The target is a HigA family addiction module antitoxin from Alphaproteobacteria.

Target sequence: MNLPKTEIARRLGISRQTLYDLIEERQPVTPAMALRLGRLFGNAPEFWANLQRDLDLRTLEVRMASELAAIESIAA

Starting binder sequence: SLTKELIEILKKLYKVQAEEDKNEETLIKAKNLEKAIDALYEESEELDEEESISYLQFKILMRLVKASIKVEIKILEQALEEEEKKKKKKKKQ

Folding the sequences together gives this model.
């Protein structure tokens, strides 16, 4: 199915700029966006939300490495 | 299809992420995934289907998977660098 980006954005209920930002990695796939994408593409919203969640956690794992290393685990 | 190939890359990334040993072999696997997704991206740029719904789905998925591979490589590189620092510290003692 082929649709112009203006029509895709309209069906998602977002602006064209928001759609471009999503494609260009300038905006995360929020839970709200995961619901919209799941509706549009016909897949589970969790597919999108989990990918973004995993990316966010591992990105923060890198950024917060020193802070996390300073926390002593109780599970030892 | 391009989306199927991308999903296969994602499955391999999950295996790399689950690896307990952050070693050179695992880093090589992650770098091979980066090469695979870059090749897939170049293939997708030759398609005349930019208005396709399935191509949009592929582009959003590609973005997420590529970013995840890059972060995973960074995690593995940092772990190997930390091991190198420990080896140098022991030699100075």
């Amino acid at each position: 199915m082929n649709l112009p980006k203006t029509e895709i954005a309209r069906r998602l209920g977002i602006s064209r700029q928001t759609l471009y930002d999503l494609i260009e990695e300038r905006q995360p796939v929020t839970p709200a966006m995961a619901l919209r994408l799941g509706r549009l593409f016909g897949n589970a919203p969790e597919f999108w939300a989990n990918l973004q969640r995993d990316l966010d956690l591992r990105t923060l794992e890198v950024r917060m490495a020193s802070e996390l290393a300073a926390i002593e685990s109780i599970a030892a | 299809s391009l989306t199927k190939e991308l999903i296969e890359i994602l499955k391999k990334l999950y295996k790399v992420q689950a690896e307990e040993d952050k070693n050179e072999e695992t880093l090589i696997k992650a770098k091979n995934l980066e090469k695979a997704i870059d090749a897939l991206y170049e293939e997708s740029e030759e398609l005349d289907e930019e208005e396709s719904i399935s191509y949009l789905q592929f582009k959003i998925l590609m973005r997420l998977v590529k970013a995840s591979i890059k972060v995973e490589i960074k995690i593995l590189e940092q772990a190997l660098e930390e091991e190198e620092k420990k080896k140098k510290k022991k030699k100075k003692q």

All structures and outcomes described here come from computation, and none has been measured in an experiment.

The first mutant changes the binder from Q to Y at position 17 and from E to D at position 51, and the modelled interface improves. In helix 1, Q17 only grazes target R58, whereas Y17 rests against it. In the loop, D51 keeps the backbone hydrogen bond to target L3 and adds a salt bridge to target K5. Binder I7 also gains contact with target F47, and binder E50 a backbone hydrogen bond to K5. Either substitution could be responsible, and both enter the working design.

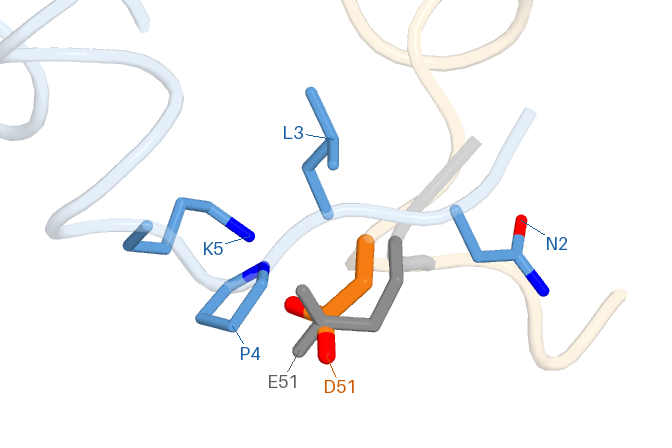
E to D at position 51, with the old side chain in gray, the new one in orange, and target N2, L3, P4 and K5 in blue. Each close-up shows one of several predicted models, with close polar atoms joined by dashes; only those that persist from model to model count as bonds in the text.

With Q to S at position 57 and L to S at position 64, predicted affinity decreases sharply. Both original residues lie in helix 3 and touch target W48, with Q57 also meeting target F41 and L64 meeting target V29 and L51. The mutant cannot be placed reliably on the target. Serine is probably too small and polar to cover this hydrophobic surface.

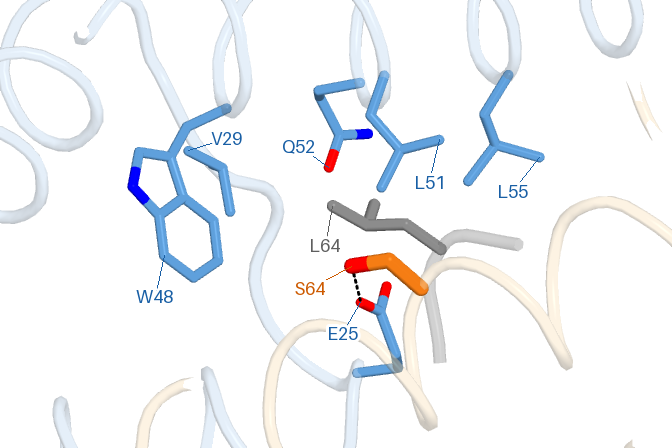
L to S at position 64, near target V29, W48 and L51.

Combining L to D at position 61 with E to G at position 72 gives a much poorer predicted binder. In the working design, L61 lies against target F47 and W48, and E72 forms a salt bridge with target R58. No dependable model of the new complex emerges. Burying a carboxylate beside aromatic rings is likely to be costly, and glycine may also weaken helix 3.

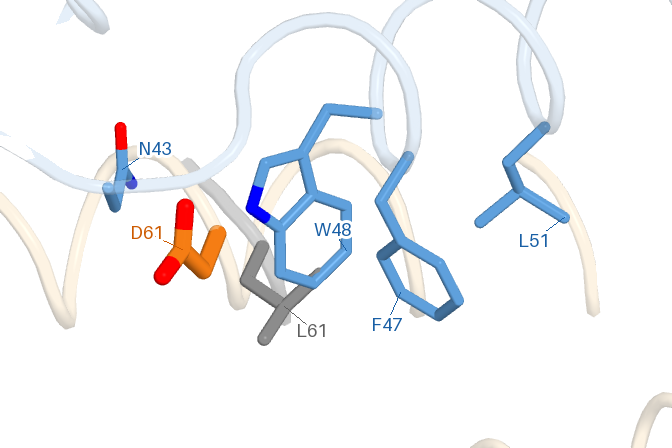
L to D at position 61, near target F47 and W48.

The next mutant carries Y to L at position 14 and Y to Q at position 17, and predicted affinity is essentially unchanged. Y14 touches and hydrogen bonds to target D54, while L14 has no lasting partner. Q17 maintains the contact with target R58, and binder I60 picks up target F41. Neither tyrosine appears essential, but without a gain the working design stays as it is.

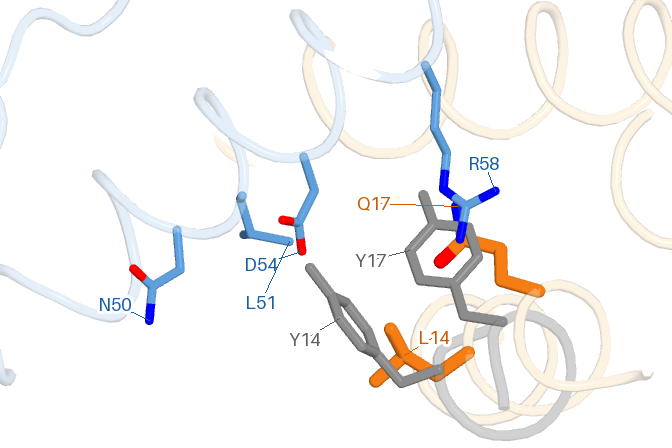
Y to L at position 14 and Y to Q at position 17, near target D54 and R58.

When I to R at position 7 accompanies L to Q at position 56, the modelled interface deteriorates severely. I7 normally touches target F47, and L56 sits among target I8, L19, I23 and F41. The mutant's placement is too uncertain to assign contacts. A polar amide seems ill suited to the hydrophobic hollow around position 56, although the new charge at position 7 could contribute.

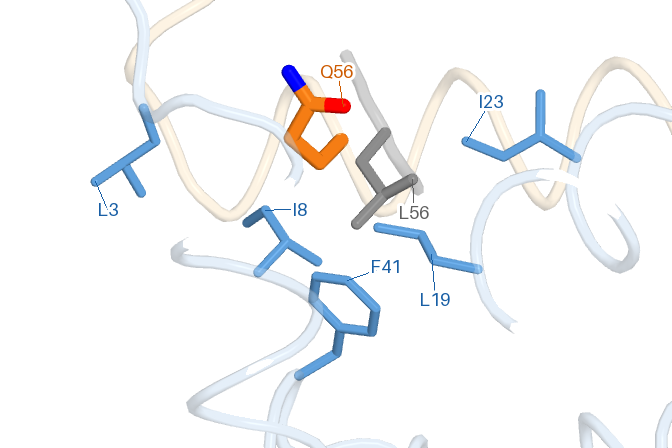
L to Q at position 56, among target I8, L19, I23 and F41.

A mutant with I to S at position 7 and Y to Q at position 17 comes out level in the prediction. Target F47 loses its contacts with binder positions 7 and 10, while Q17 still lies along target R58 and binder I60 gains target F41. The hold of helix 1 on F47 thus seems dispensable, which points toward position 56 in the preceding mutant. Neither substitution is kept.

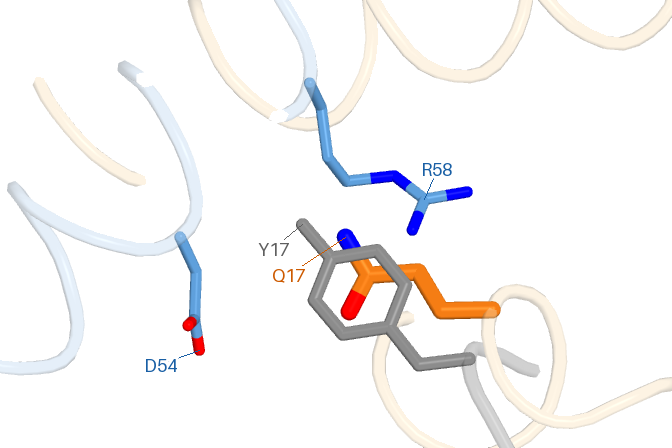
Y to Q at position 17, beside target D54 and R58.

Changing D to L at position 51 and Q to I at position 78 is computed to be strongly unfavorable. L51 preserves the backbone bond to target L3 and touches target K5 and I8, but the salt bridge to K5 disappears, as does the bond from binder E50. Position 78 only skims target V62 with either side chain. The lost polar contacts in the loop are the likelier cause.

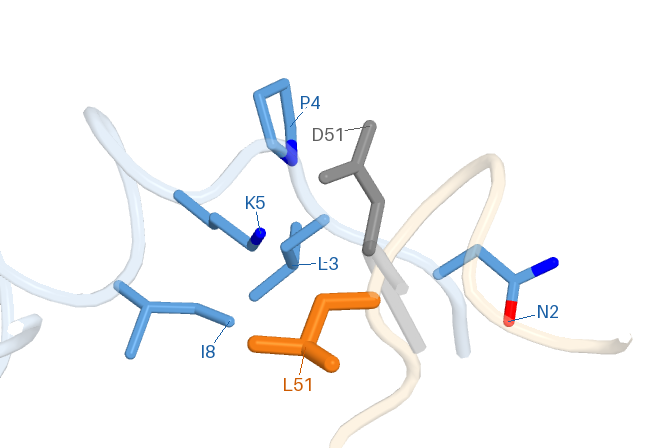
D to L at position 51, near target L3, K5 and I8.

After S to V at position 52 and V to W at position 71, the design comes out far behind in the prediction. S52 has only a light contact with target M1 and N2, whereas V52 leans on target I8. W71 extends the valine's contact with target R58 to T59 and V62. Yet binder E50 and D51 lose their backbone bonds to target K5 and L3. The added contacts may come at the price of a displaced loop, and either substitution could cause that.

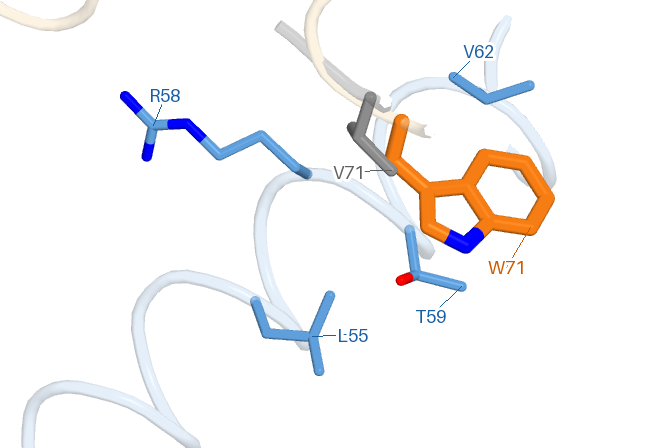
V to W at position 71, near target R58, T59 and V62.

Predicted affinity decreases with I to W at position 53 and I to W at position 75. I53 nestles against target M1, L3 and F41 and makes a backbone bond to M1. W53 retains only F41 and adds target I8. W75 keeps target R58 and V62 and gains a hydrogen bond to target E61, but binder I7, L10 and Y17 each lose a contact. The bulky rings may shift the binder enough to loosen helix 1 from the target.

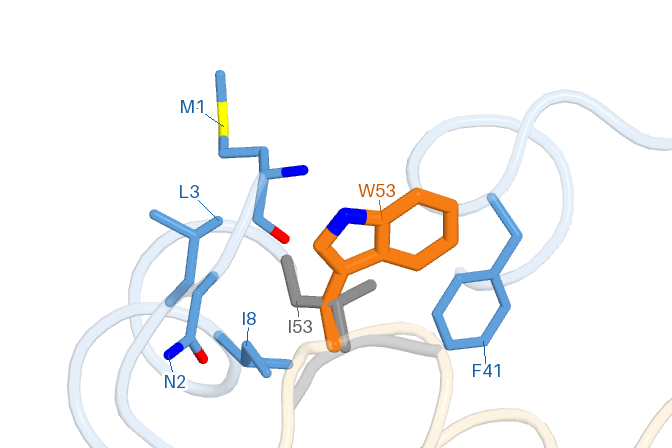
I to W at position 53, near target M1, L3, I8 and F41.

The pairing of I to Y at position 60 with L to V at position 61 makes a far poorer predicted binder. I60 ordinarily fits among target L22, L37 and W48, with L61 next to target F47 and W48. The prediction settles on no trustworthy arrangement for the mutant. Tyrosine may crowd its site, while valine has less reach than leucine and suits a helix less well.

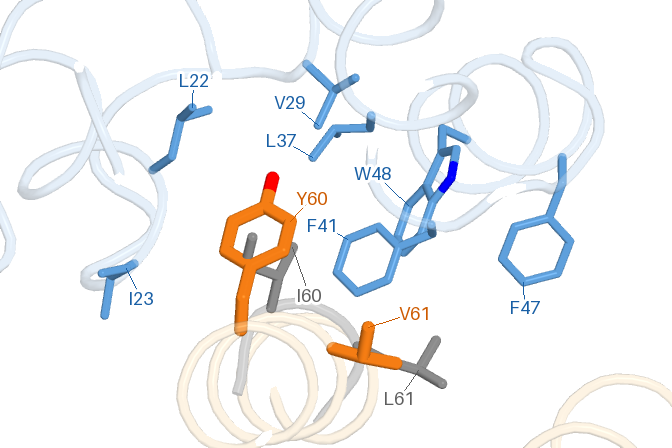
I to Y at position 60 and L to V at position 61, near target L22, L37, F47 and W48.

With Q to L at position 57 and I to W at position 60, the modelled interface deteriorates greatly. W60 keeps the isoleucine's partners, adds target I23 and V29, and hydrogen bonds to the backbone of target L22. However, L57 holds target F41 without the glutamine's contact to W48, and binder L56 slips off target L19. A large ring at position 60 plausibly gains its contacts by pushing its neighbors out of place, though the leucine may share the blame.

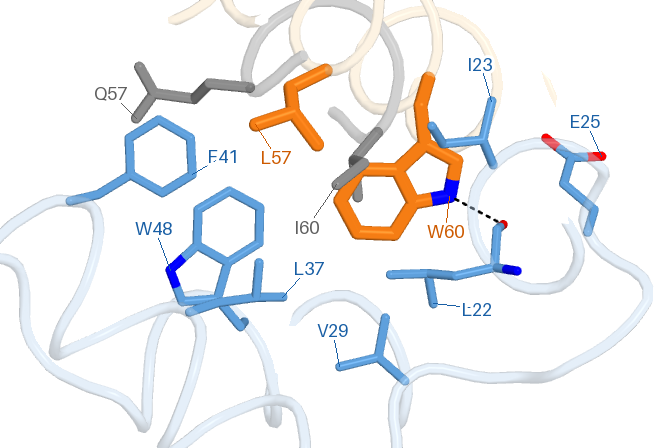
Q to L at position 57 and I to W at position 60, near target L22, I23, F41 and W48.

Substituting I to L at position 53 and L to E at position 64 is computed to be highly unfavorable. The complex is too uncertain to show whether L53 keeps the isoleucine's contacts with target M1, L3 and F41. That exchange is chemically mild, so suspicion falls mainly on E64, which brings a charge to where leucine meets target V29, W48 and L51.

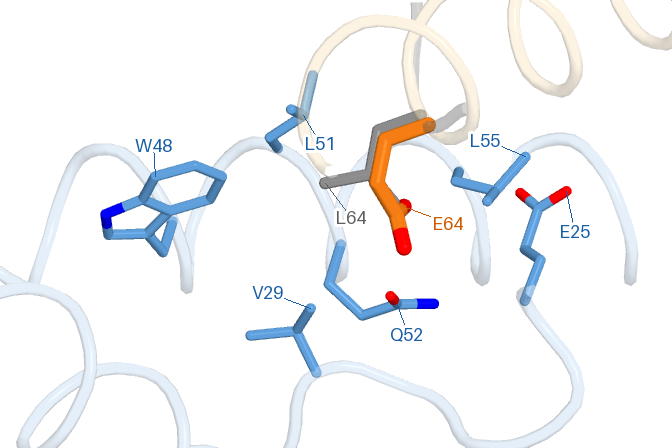
L to E at position 64, near target V29, W48 and L51.

For Q to E at position 57 together with K to N at position 74, predicted affinity decreases steeply. E57 still touches target F41 and W48 and adds a hydrogen bond to target N43, while N74 gives up the lysine's contact with target V62. Binder R63 trades bonds to the backbone of target L22 and Q27 for interactions with I23 and E24. The cost of stripping water from a charge beside aromatic rings could explain the result, as could the shorter side chain at position 74.

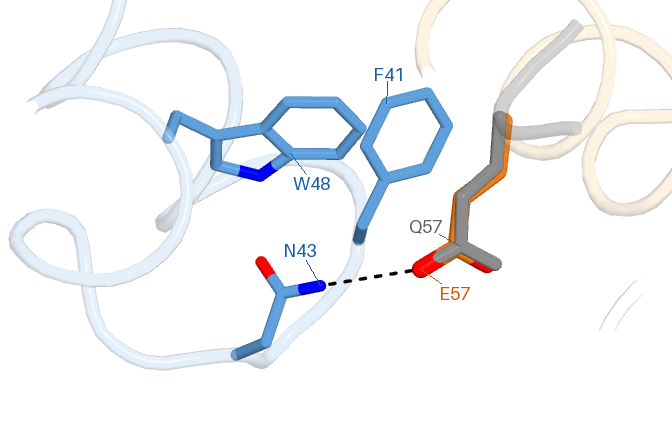
Q to E at position 57, near target F41, N43 and W48.

Making Y to Q at position 17 and I to A at position 28 leaves the modelled interface about as good as before. Position 28, in helix 2, has no persistent target contact in either form, and glutamine again substitutes for tyrosine against target R58. The working design is retained, but the repeated tolerance of Q17 suggests that the first mutant's gain owes more to D51.

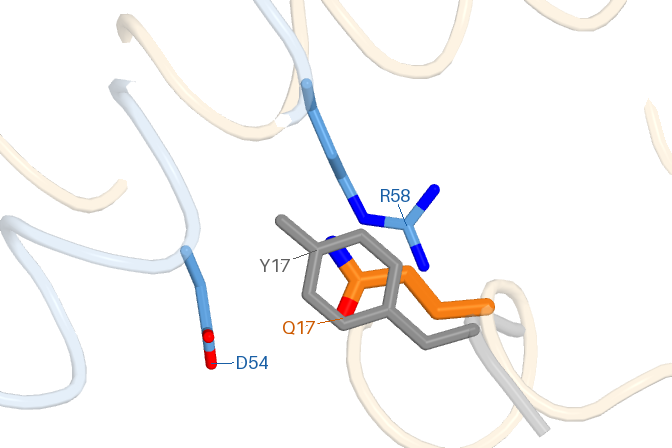
Y to Q at position 17, with target D54 and R58.

The mutant bearing Y to W at position 17 and S to V at position 68 comes out behind in the prediction. W17 reaches target D54 as well as R58. V68 settles against target L55, where serine only brushes L51 and L55. The one contact lost, binder I7 with target F47, has already seemed dispensable, so the contacts do not explain this result.

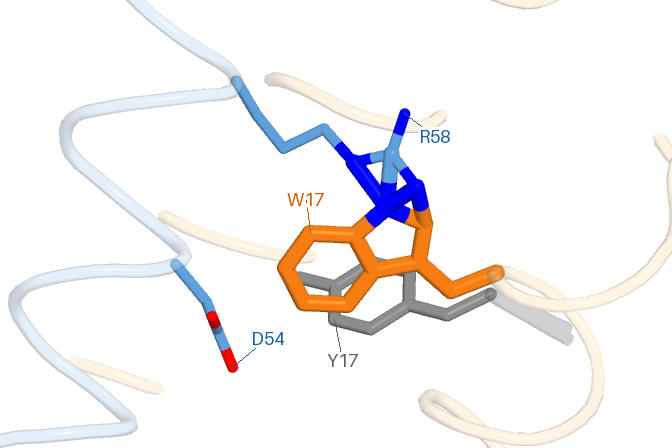
Y to W at position 17, beside target D54 and R58.

Introducing L to W at position 64 and I to F at position 75 yields a much poorer predicted binder. W64 keeps target V29 and L51 and reaches Q52 and L55, but loses target W48. F75 adds target E61 to R58 and V62, while binder L56 leaves target L19. Smaller, charged and larger residues at position 64 have all accompanied large losses, suggesting a site matched to leucine, although each came with a second substitution.

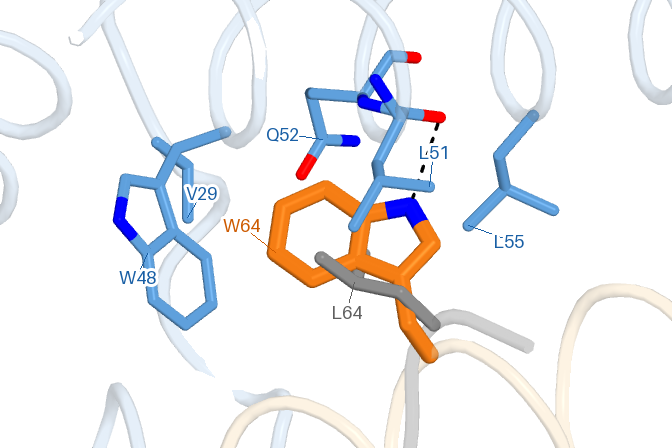
L to W at position 64, near target V29, W48, L51, Q52 and L55.

Predicted affinity hardly moves with E to W at position 50 and Q to I at position 78. W50 lacks the backbone bond to target K5 and merely grazes target N2, and position 78 remains at the fringe of target V62. Binder D51 and I53 lose their backbone bonds, but binder S52 forms a hydrogen bond to the backbone of target L3, which may compensate. The mutant is not kept, though its tolerance of I78 further implicates L51 in the earlier pairing of those two binder residues.

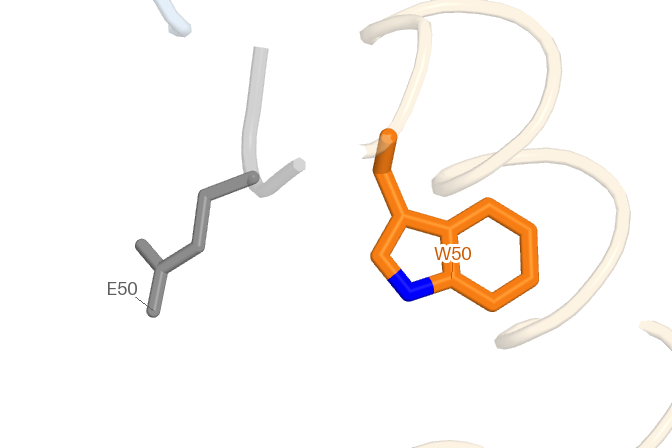
E to W at position 50, with the old binder laid onto the new pose and no target residue near enough to draw.

With L to F at position 10 and L to Y at position 56, the design falls well behind in the prediction, by a large margin. F10 touches target F47 and L51 just as leucine does. Y56 keeps target I8 and I23 but exchanges L19 and F41 for P4 and K5, and binder E50 and D51 lose their backbone bonds. Tyrosine seems to fit poorly in the leucine's hollow and to disturb the adjoining loop.

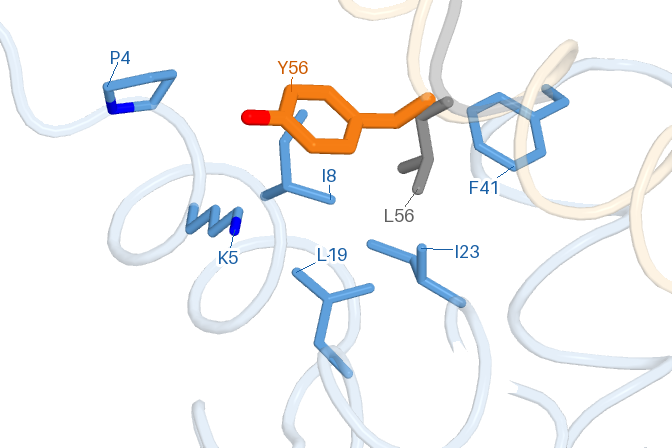
L to Y at position 56, near target P4, K5, I8, L19, I23 and F41.

With I to V at position 53 and E to Q at position 72, predicted affinity increases. V53 preserves the backbone bond to target M1 and the contacts with target M1, L3 and F41. Q72 replaces the salt bridge to target R58 with a hydrogen bond, so a charge is apparently unnecessary there. These similar contacts offer no clear reason for the gain, and the two effects cannot be separated. Both substitutions join the working design.

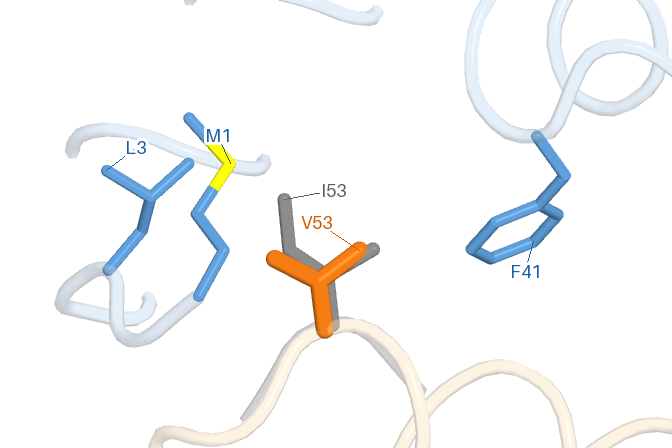
I to V at position 53, near target M1, L3 and F41.

This design is the best overall and a better predicted binder than the start. It carries Q to Y at position 17, E to D at position 51, I to V at position 53 and E to Q at position 72.

Final binder sequence: SLTKELIEILKKLYKVYAEEDKNEETLIKAKNLEKAIDALYEESEELDEEDSVSYLQFKILMRLVKASIKVQIKILEQALEEEEKKKKKKKKQ

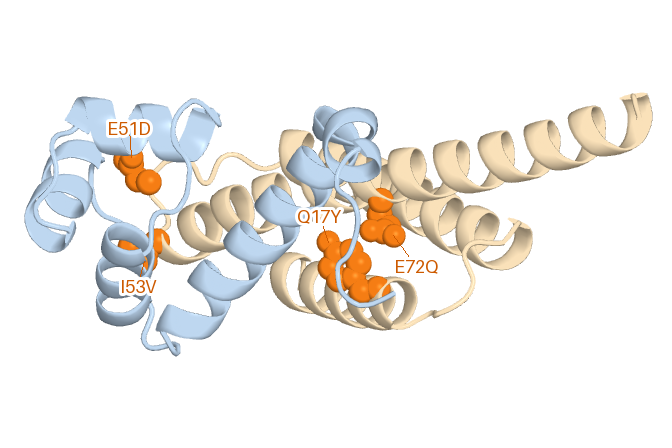
The whole final complex, with the target in pale blue, the binder in pale orange and the side chains that differ from the start as orange spheres.

The predictions favor a binder whose helix 3 lays medium-sized aliphatic side chains along the target's hydrophobic surface: L56 among target I8, L19, I23 and F41, and I60, L61 and L64 around target W48. Beside them, they favor neutral Q57 against target F41 and W48, and a compact valine at position 53 against target M1 and L3. Because the substitutions come in pairs, these preferences for individual positions are inferences.

At one end of this core, the predictions favor a loop that hydrogen bonds to the target's N-terminal backbone, with aspartate at position 51, although its salt bridge to target K5 is absent from the final model. At the other end, binder V71, Q72, K74 and I75 cover target R58 and V62. Binder positions 7, 14, 17, 28, 50 and 78 each accept at least one alternative with little predicted effect. The changes to avoid are charged or small polar residues in the core, leucine at position 51, and aromatic rings in place of the aliphatic side chains of helix 3, which accompany lower predicted affinity even when they reach more of the target.